The starting design is a 71-residue minibinder that rests two helices and a loop against the chemotaxis protein CheC from Acidihalobacter, or possibly one domain of it. All structures here are computer models, and every effect on binding is predicted from their interfaces rather than measured.

Target sequence: MNAAEMQVFVDATTHYFTQSTGLEAEVHAPYLSDTEVPDIFDYTGVISVVGEFRGCIYFSAPRAMMRHLLIEMGEQNHSDDYLLDMIGEIANTLSGNARRYFGPEFIISVPVSLKGELTDIRPPSDLRPYVIPVRWKSYRSVLVICVERG

Starting design: MTDEERKARNREIVHENRGDGGPPFTADYLTDEEFEEYVAALKRLRADPSDPEAQAAYQRLFDIIVDRFYQ

Folding the sequences together gives this model.
């Protein structure tokens, strides 16, 4: 994927937070990572992409951000299971929006939600990931796009 | 039951039937009939993640959710 195509993800991310919380997120300009695995936070939702596109997409955020999102969405259960559901939902929804733009050959998996450092995320190829920093309220999070056309 | 109580109950049902990473708020964007189909697909995928019929049903219903979410 190229920098112009990253705008799809910037717009999807902006819309997600406004629609879900009524609060605007600051979505910063995408950049190419110098590292194989960019920095991650406490919770990470991972989507595999297959077909004409190959790779993965992930969204990673601190626990406090995920808990605050559940509060804003009116969810009373803030257990780790619900926080994991939430991070997977974000990753899934952003990737689903990309399908609307790139078409049905942008095939995505059901998300895998991960907690903590012991769960490493490795790009499936030698691609440099695009990193999209996202700030919502005082929280920092990251959307990472590591996808190539086949 | 109020709409908000029904939505919370439906989110709990999705959570109880999810595999990894099932979205907790998708029920808010589905009709009752679509929700029943969605839960059935989730149950099948939890039992067999490679089930092609369940994968197709899940993807179709999730595309509907996303279309309504990004309207």
């Amino acid at each position: 994927m190229n920098a112009a195509e990253m705008q799809v993800f910037v717009d999807a991310t902006t819309h997600y937070f406004t629609q879900s919380t009524g609060l605007e997120a600051e979505v910063h300009a995408p950049y190419l990572s110098d590292t194989e695995v960019p920095d991650i936070f406490d919770y990470t939702g991972v989507i595999s992409v297959v077909g004409e596109f190959r790779g993965c997409i992930y969204f990673s955020a601190p626990r406090a951000m995920m808990r605050h999102l559940l509060i804003e969405m009116g969810e009373q259960n803030h257990s780790d299971d619900y926080l994991l559901d939430m991070i997977g939902e974000i990753a899934n929804t952003l990737s689903g929006n990309a399908r609307r733009y790139f078409g049905p050959e942008f095939i995505i998996s059901v998300p895998v939600s991960l907690k903590g450092e012991l769960t490493d995320i490795r790009p499936p190829s030698d691609l440099r990931p695009y990193v999209i920093p996202v700030r919502w309220k005082s929280y920092r999070s990251v959307l990472v796009i590591c996808v190539e056309r086949g | 039951m109020t709409d908000e109580e029904r939505k919370a109950r439906n989110r709990e049902i999705v959570h109880e039937n999810r595999g990894d990473g099932g979205p907790p708020f998708t029920a808010d964007y589905l009709t009752d009939e679509e929700f029943e189909e969605y839960v059935a697909a989730l149950k099948r995928l939890r039992a067999d993640p490679s089930d092609p019929e369940a994968q197709a049903a899940y993807q179709r219903l999730f595309d509907i959710i996303v279309d309504r979410f990004y309207q």

The binder's first helix and the following loop face an acidic patch of the target: Glu75, Asp81, Asp85 and Glu89. Its third helix lies along target Asn92 to Arg100 and reaches target Ala12 to Gln19. Each candidate is made from, and compared with, the incumbent, the best design so far.

## Candidate 1

Q: In the binder's third helix, what comes of swapping aspartate 63 to tryptophan and tyrosine 70 to tryptophan?

A: The pair underperforms in silico and is dropped. Asp63 forms a salt bridge with target Arg99, while Tyr70 hydrogen-bonds to the backbone of target Ala12 and nestles against target Ala12, His15, Thr93 and Asn97. The candidate cannot be placed reliably, and either swap could be responsible.

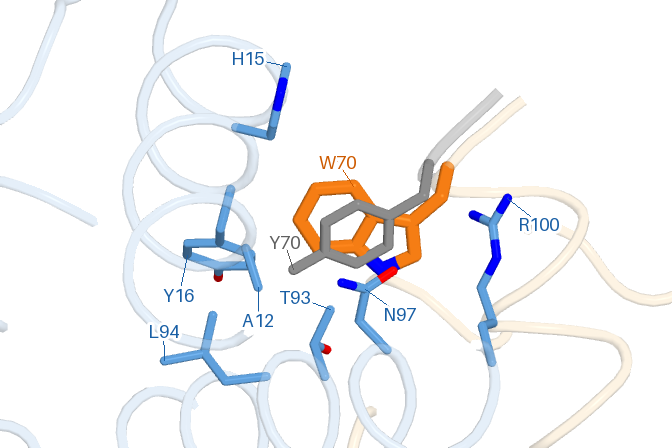
Tyrosine 70 to tryptophan, with the old side chain gray, the new one orange, and target residues including Ala12, His15 and Asn97 blue. The close-ups each come from a single predicted structure, whose polar contacts are dashed; only those that persist from model to model count as bonds in the text.

## Candidate 2

Q: How does arginine 18 to serine, in the binder's loop, fare?

A: It ranks far lower, so Arg18 stays. The arginine lies against target Asp85 and forms a salt bridge with it. No dependable model of the new complex emerges, but a short, neutral serine presumably cannot replace that charge pairing.

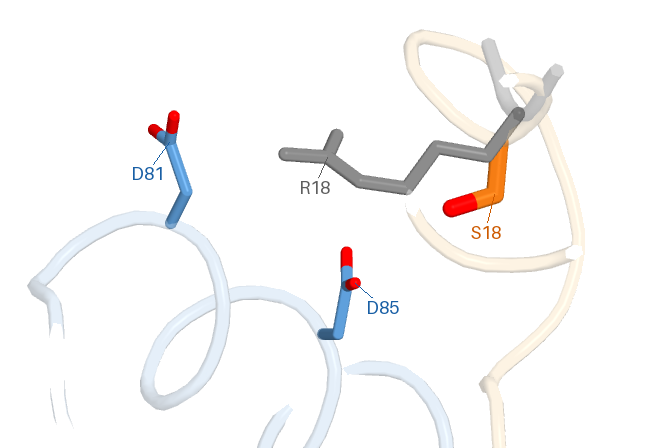
Arginine 18 to serine, overlaid on the earlier design's pose, near target Asp81 and Asp85.

## Candidate 3

Q: What does histidine 15 to tryptophan do in the binder's first helix?

A: This swap is expected to hurt badly and is discarded. Binder His15 rests on target Asp81 and Tyr82 and hydrogen-bonds to target Asp85. Tryptophan's double ring may be too large for that spot, though its placement is too uncertain to tell.

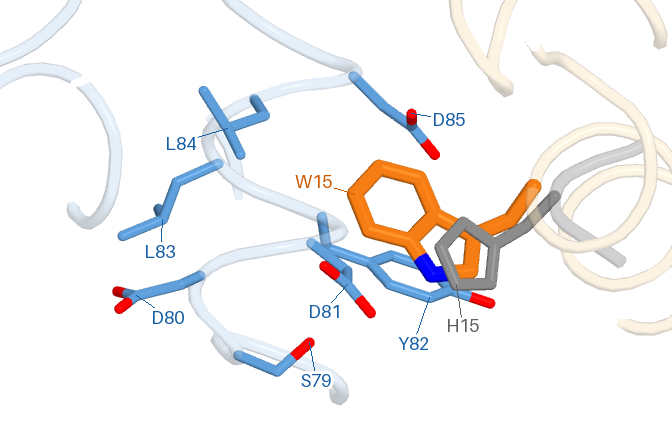
Histidine 15 to tryptophan, overlaid on the earlier design's pose, beside target Ser79 through Asp85.

## Candidate 4

Q: What happens with binder tyrosine 70 to leucine alone?

A: The candidate ranks lower, and Tyr70 remains. Leucine is hydrophobic but has neither a flat ring nor a hydroxyl. Its contacts are unresolved, so it is only an inference that the packing and hydrogen bond at target Ala12 suffer.

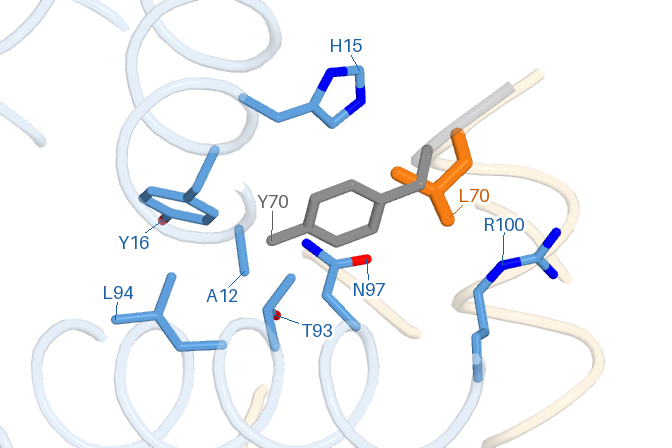
Tyrosine 70 to leucine among target Ala12, His15, Thr93 and Asn97.

## Candidate 5

Q: How does binder histidine 15 to tyrosine compare?

A: It ranks about level, which leaves the incumbent in place. Tyr15 hydrogen-bonds to target Asp81 instead of Asp85 and touches both, along with target Tyr82. Binder Phe25 meanwhile loses contact with target Glu75 and Met86. A single ring with a polar group seems acceptable here.

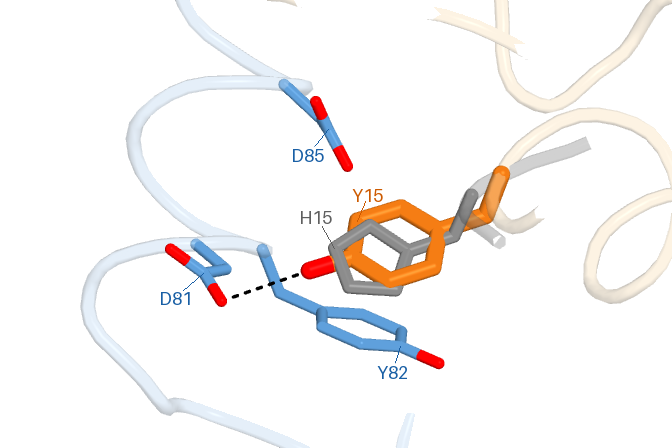
Histidine 15 to tyrosine beside target Asp81, Tyr82 and Asp85.

## Candidate 6

Q: What follows from combining binder arginine 18 to alanine with aspartate 63 to asparagine?

A: Together they underperform by a wide margin in silico, and neither is kept. Each removes a charge that formed a salt bridge, with target Asp85 and Arg99 respectively. That is a plausible cause, but the binding arrangement is uncertain and the two effects cannot be separated.

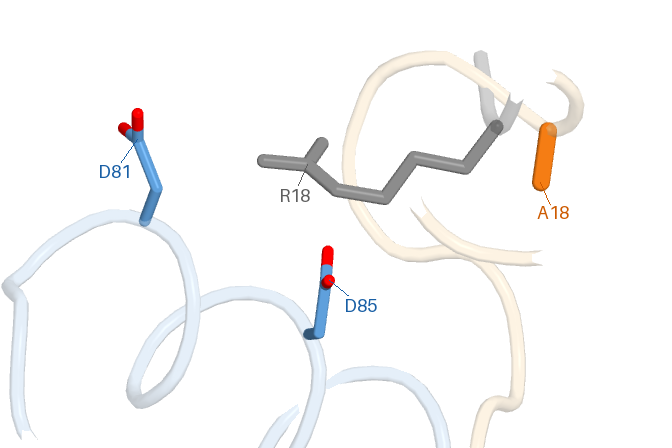
Arginine 18 to alanine near target Asp81 and Asp85.

## Candidate 7

Q: In the binder's loop, what is the effect of glycine 21 to histidine?

A: It is expected to help, and this candidate becomes the incumbent. Gly21 only grazes target Pro111, whereas His21 settles against target Val110. Covering that hydrophobic side chain may outweigh two losses of packing: binder Arg18 against target Asp85, and binder Phe69 against target His15.

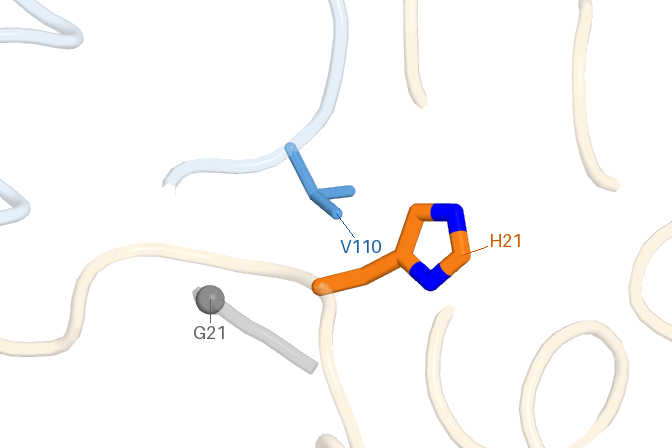
Glycine 21 to histidine beside target Val110, with the old binder overlaid on the new pose.

## Candidate 8

Q: Where does arginine 11 to tyrosine, in the binder's first helix, rank?

A: It ranks lower and is set aside. Arg11's salt bridge with target Glu75 gives way to ring packing against target Glu75 and Tyr82. Binder Pro24 and Thr26 also lose their packing against target Asp85 and Glu89, respectively, so the bulky ring may disturb how the loop sits.

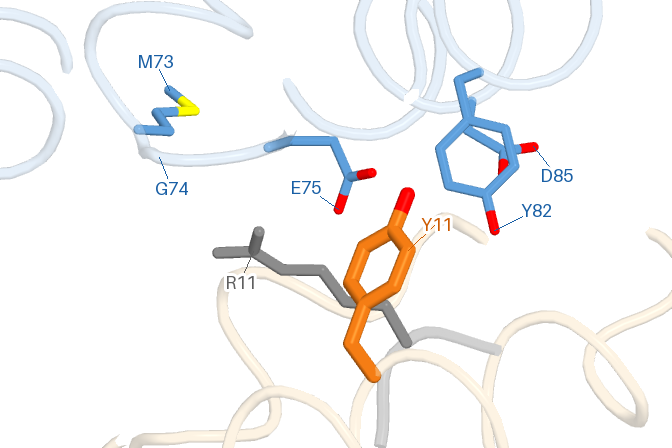
Arginine 11 to tyrosine near target Met73, Glu75 and Tyr82.

## Candidate 9

Q: What about valine 66 to tryptophan in the binder's third helix?

A: The candidate underperforms severely in silico, so Val66 stays. Valine sits against Gly96 and Asn97 in a target helix. Glycine lets helices approach closely, probably leaving too little room for tryptophan, although no trustworthy structure confirms this.

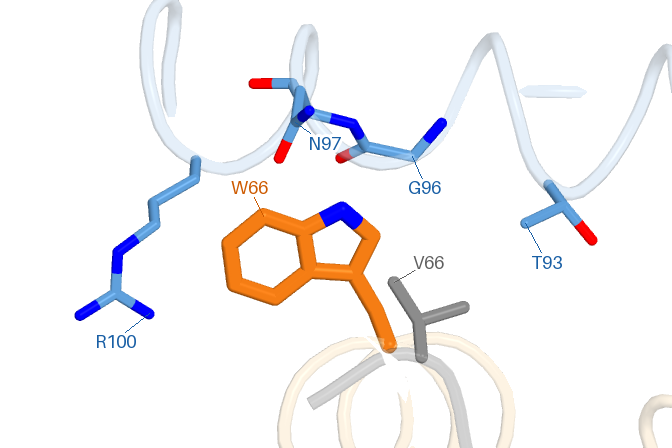
Valine 66 to tryptophan facing target Thr93, Gly96, Asn97 and Arg100.

## Candidate 10

Q: How does the binder respond to threonine 26 to leucine in the loop, together with aspartate 63 to glutamate?

A: This candidate outperforms the incumbent in silico, and both swaps carry forward. Leu26 gives up threonine's side-chain hydrogen bond to target Glu89, keeps the backbone hydrogen bond and packing there, and also reaches target Thr93. Glu63 preserves the salt bridge with target Arg99.

Elsewhere, binder Arg18 regains its packing against target Asp85, and binder Phe69 recovers its packing and backbone hydrogen bond with target His15. Leucine's larger nonpolar surface or glutamate's longer reach could account for the gain, but neither is tested alone.

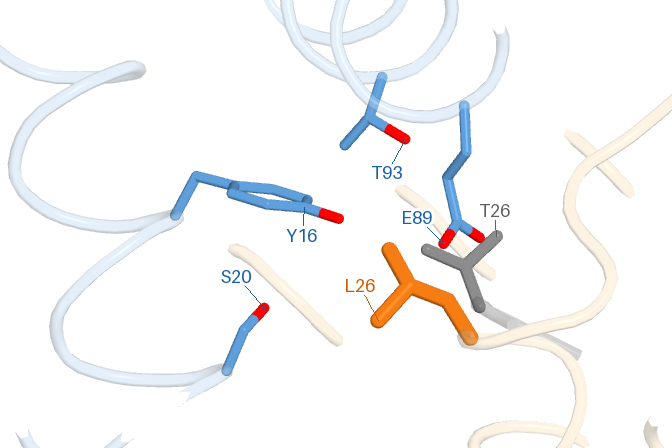
Threonine 26 to leucine among target Tyr16, Ser20, Glu89 and Thr93.

## Candidate 11

Q: What does binder histidine 21 to methionine change?

A: The design ranks far lower, and His21 is retained. Both side chains touch target Val110, and the only contact lost is between binder Phe62 and target Ile108. The contacts do not explain so large a drop.

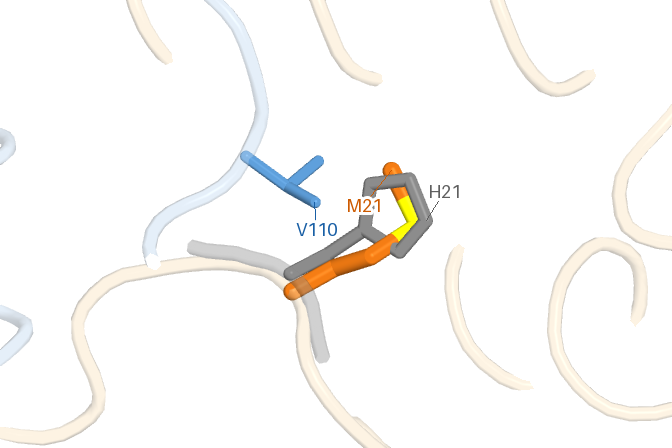
Histidine 21 to methionine beside target Val110.

## Candidate 12

Q: How does binder histidine 15 to arginine fare against the acidic patch?

A: It is expected to hurt and is not adopted. Arg15 turns the hydrogen bond with target Asp85 into a salt bridge and still touches target Tyr82, but leaves target Asp81. Binder Arg18 and Pro24 lose packing against target Asp85, as does binder Phe25 against target Tyr82.

Binder Glu12 and Tyr29 gain hydrogen bonds to target Tyr82 and Gln19, respectively, yet Glu12 also comes close to the like-charged target Glu75. Repulsion and looser packing may outweigh the new bonds.

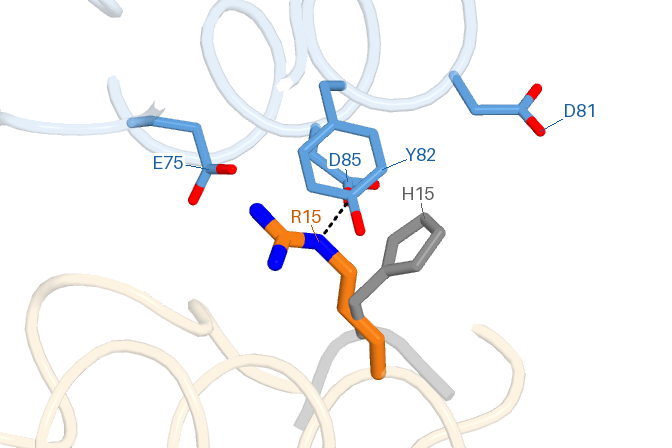
Histidine 15 to arginine near target Glu75, Asp81, Tyr82 and Asp85.

## Candidate 13

Q: What results from binder valine 66 to aspartate?

A: It ranks far below the incumbent, which stands. The model cannot settle on a placement, but a charge is probably costly to bury where valine meets target Gly96 and Asn97. Taken with tryptophan, this suggests a compact, nonpolar position.

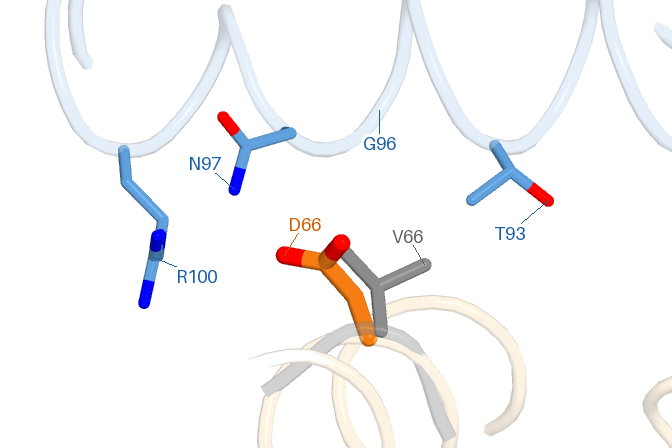
Valine 66 to aspartate facing target Thr93, Gly96, Asn97 and Arg100.

## Candidate 14

Q: How does binder tyrosine 70 to glutamine turn out?

A: In silico it underperforms heavily and is rejected. Glutamine can form hydrogen bonds but lacks the ring that lies against target Ala12, His15, Thr93 and Asn97. Its own contacts are uncertain. Since leucine also ranks lower, the site appears to favor ring and hydroxyl together.

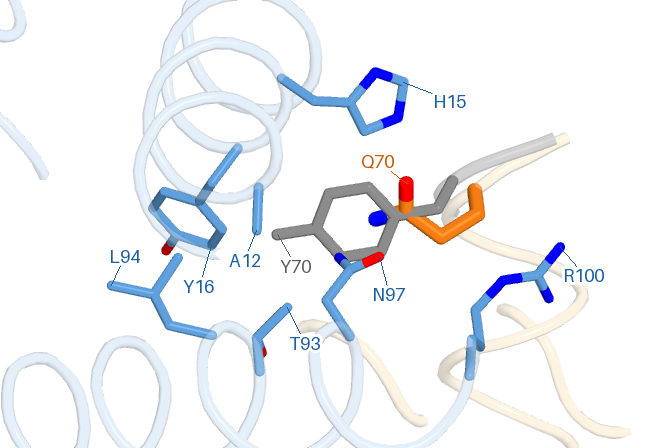
Tyrosine 70 to glutamine among target Ala12, His15, Thr93 and Asn97.

## Candidate 15

Q: What is predicted for phenylalanine 25 to asparagine in the binder's loop?

A: The swap is expected to hurt greatly, so Phe25 stays. Phenylalanine lies among target Leu70, Met73, Tyr82, Asp85, Met86 and Glu89, with a backbone hydrogen bond to the last. No reliable complex is obtained with asparagine, which is probably too small and polar for this partly hydrophobic pocket.

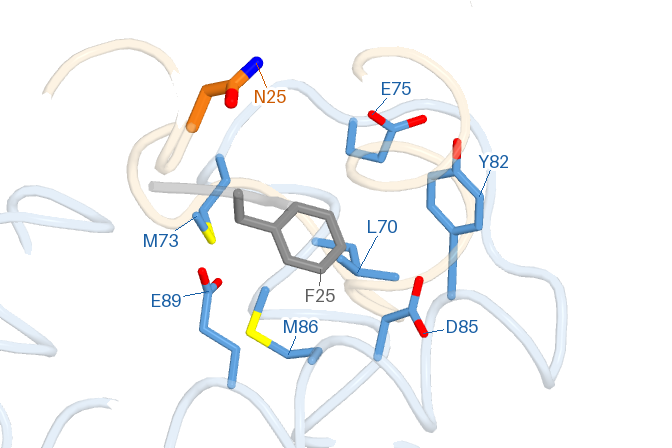
Phenylalanine 25 to asparagine, overlaid on the earlier design's pose, among target Leu70, Met73, Met86 and Glu89.

## Candidate 16

Q: What comes of binder arginine 11 to threonine?

A: It ranks higher and becomes the incumbent. Arg11's salt bridge with target Glu75 and hydrogen bond to the backbone of target Met73 disappear, and Thr11 rests on target Tyr82. Binder Asp20 gains contact with target Val110, while binder Arg18 loses packing against target Asp85 but keeps its salt bridge.

Tyrosine at this position also touches target Tyr82 yet ranks lower, so that contact alone is no explanation. Threonine's smaller size may let the binder seat more comfortably.

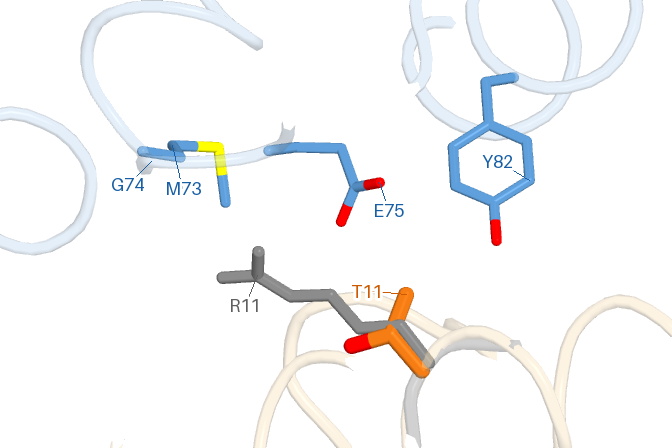
Arginine 11 to threonine near target Met73, Glu75 and Tyr82.

## The resulting design

Candidate 16 is the best overall and ranks far higher than the starting design, with a confidently predicted interface. It carries arginine 11 to threonine, glycine 21 to histidine, threonine 26 to leucine and aspartate 63 to glutamate.

Final design: MTDEERKARNTEIVHENRGDHGPPFLADYLTDEEFEEYVAALKRLRADPSDPEAQAAYQRLFEIIVDRFYQ

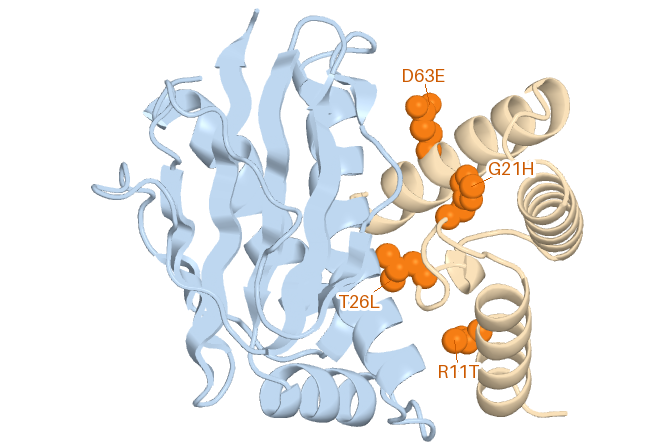
The final complex, with the target pale blue, the binder pale orange and the side chains that differ from the start as orange spheres.

Around the target's acidic patch, the predictions favor a binder with a small side chain such as threonine at 11, histidine or tyrosine at 15, and arginine at 18 to pair with target Asp85. Further along the loop, they favor His21 against target Val110 and the aromatic Phe25 against target Leu70, Met73 and Met86. Binder Leu26 and Glu63 are supported only as a pair.

On the third helix, they favor a compact, nonpolar Val66 and a Tyr70 that both packs and hydrogen-bonds. Acidic residues at binder positions 63 and 67 meet target Arg99 and Arg100, and binder Phe69 lies against target His15, Tyr16, Gln19 and Thr93, although 67 and 69 are never varied.

The predictions argue against tyrosine at 11, tryptophan or arginine at 15, a short neutral residue at 18, methionine at 21, great bulk or negative charge at 66, and giving up the rings at 25 and 70.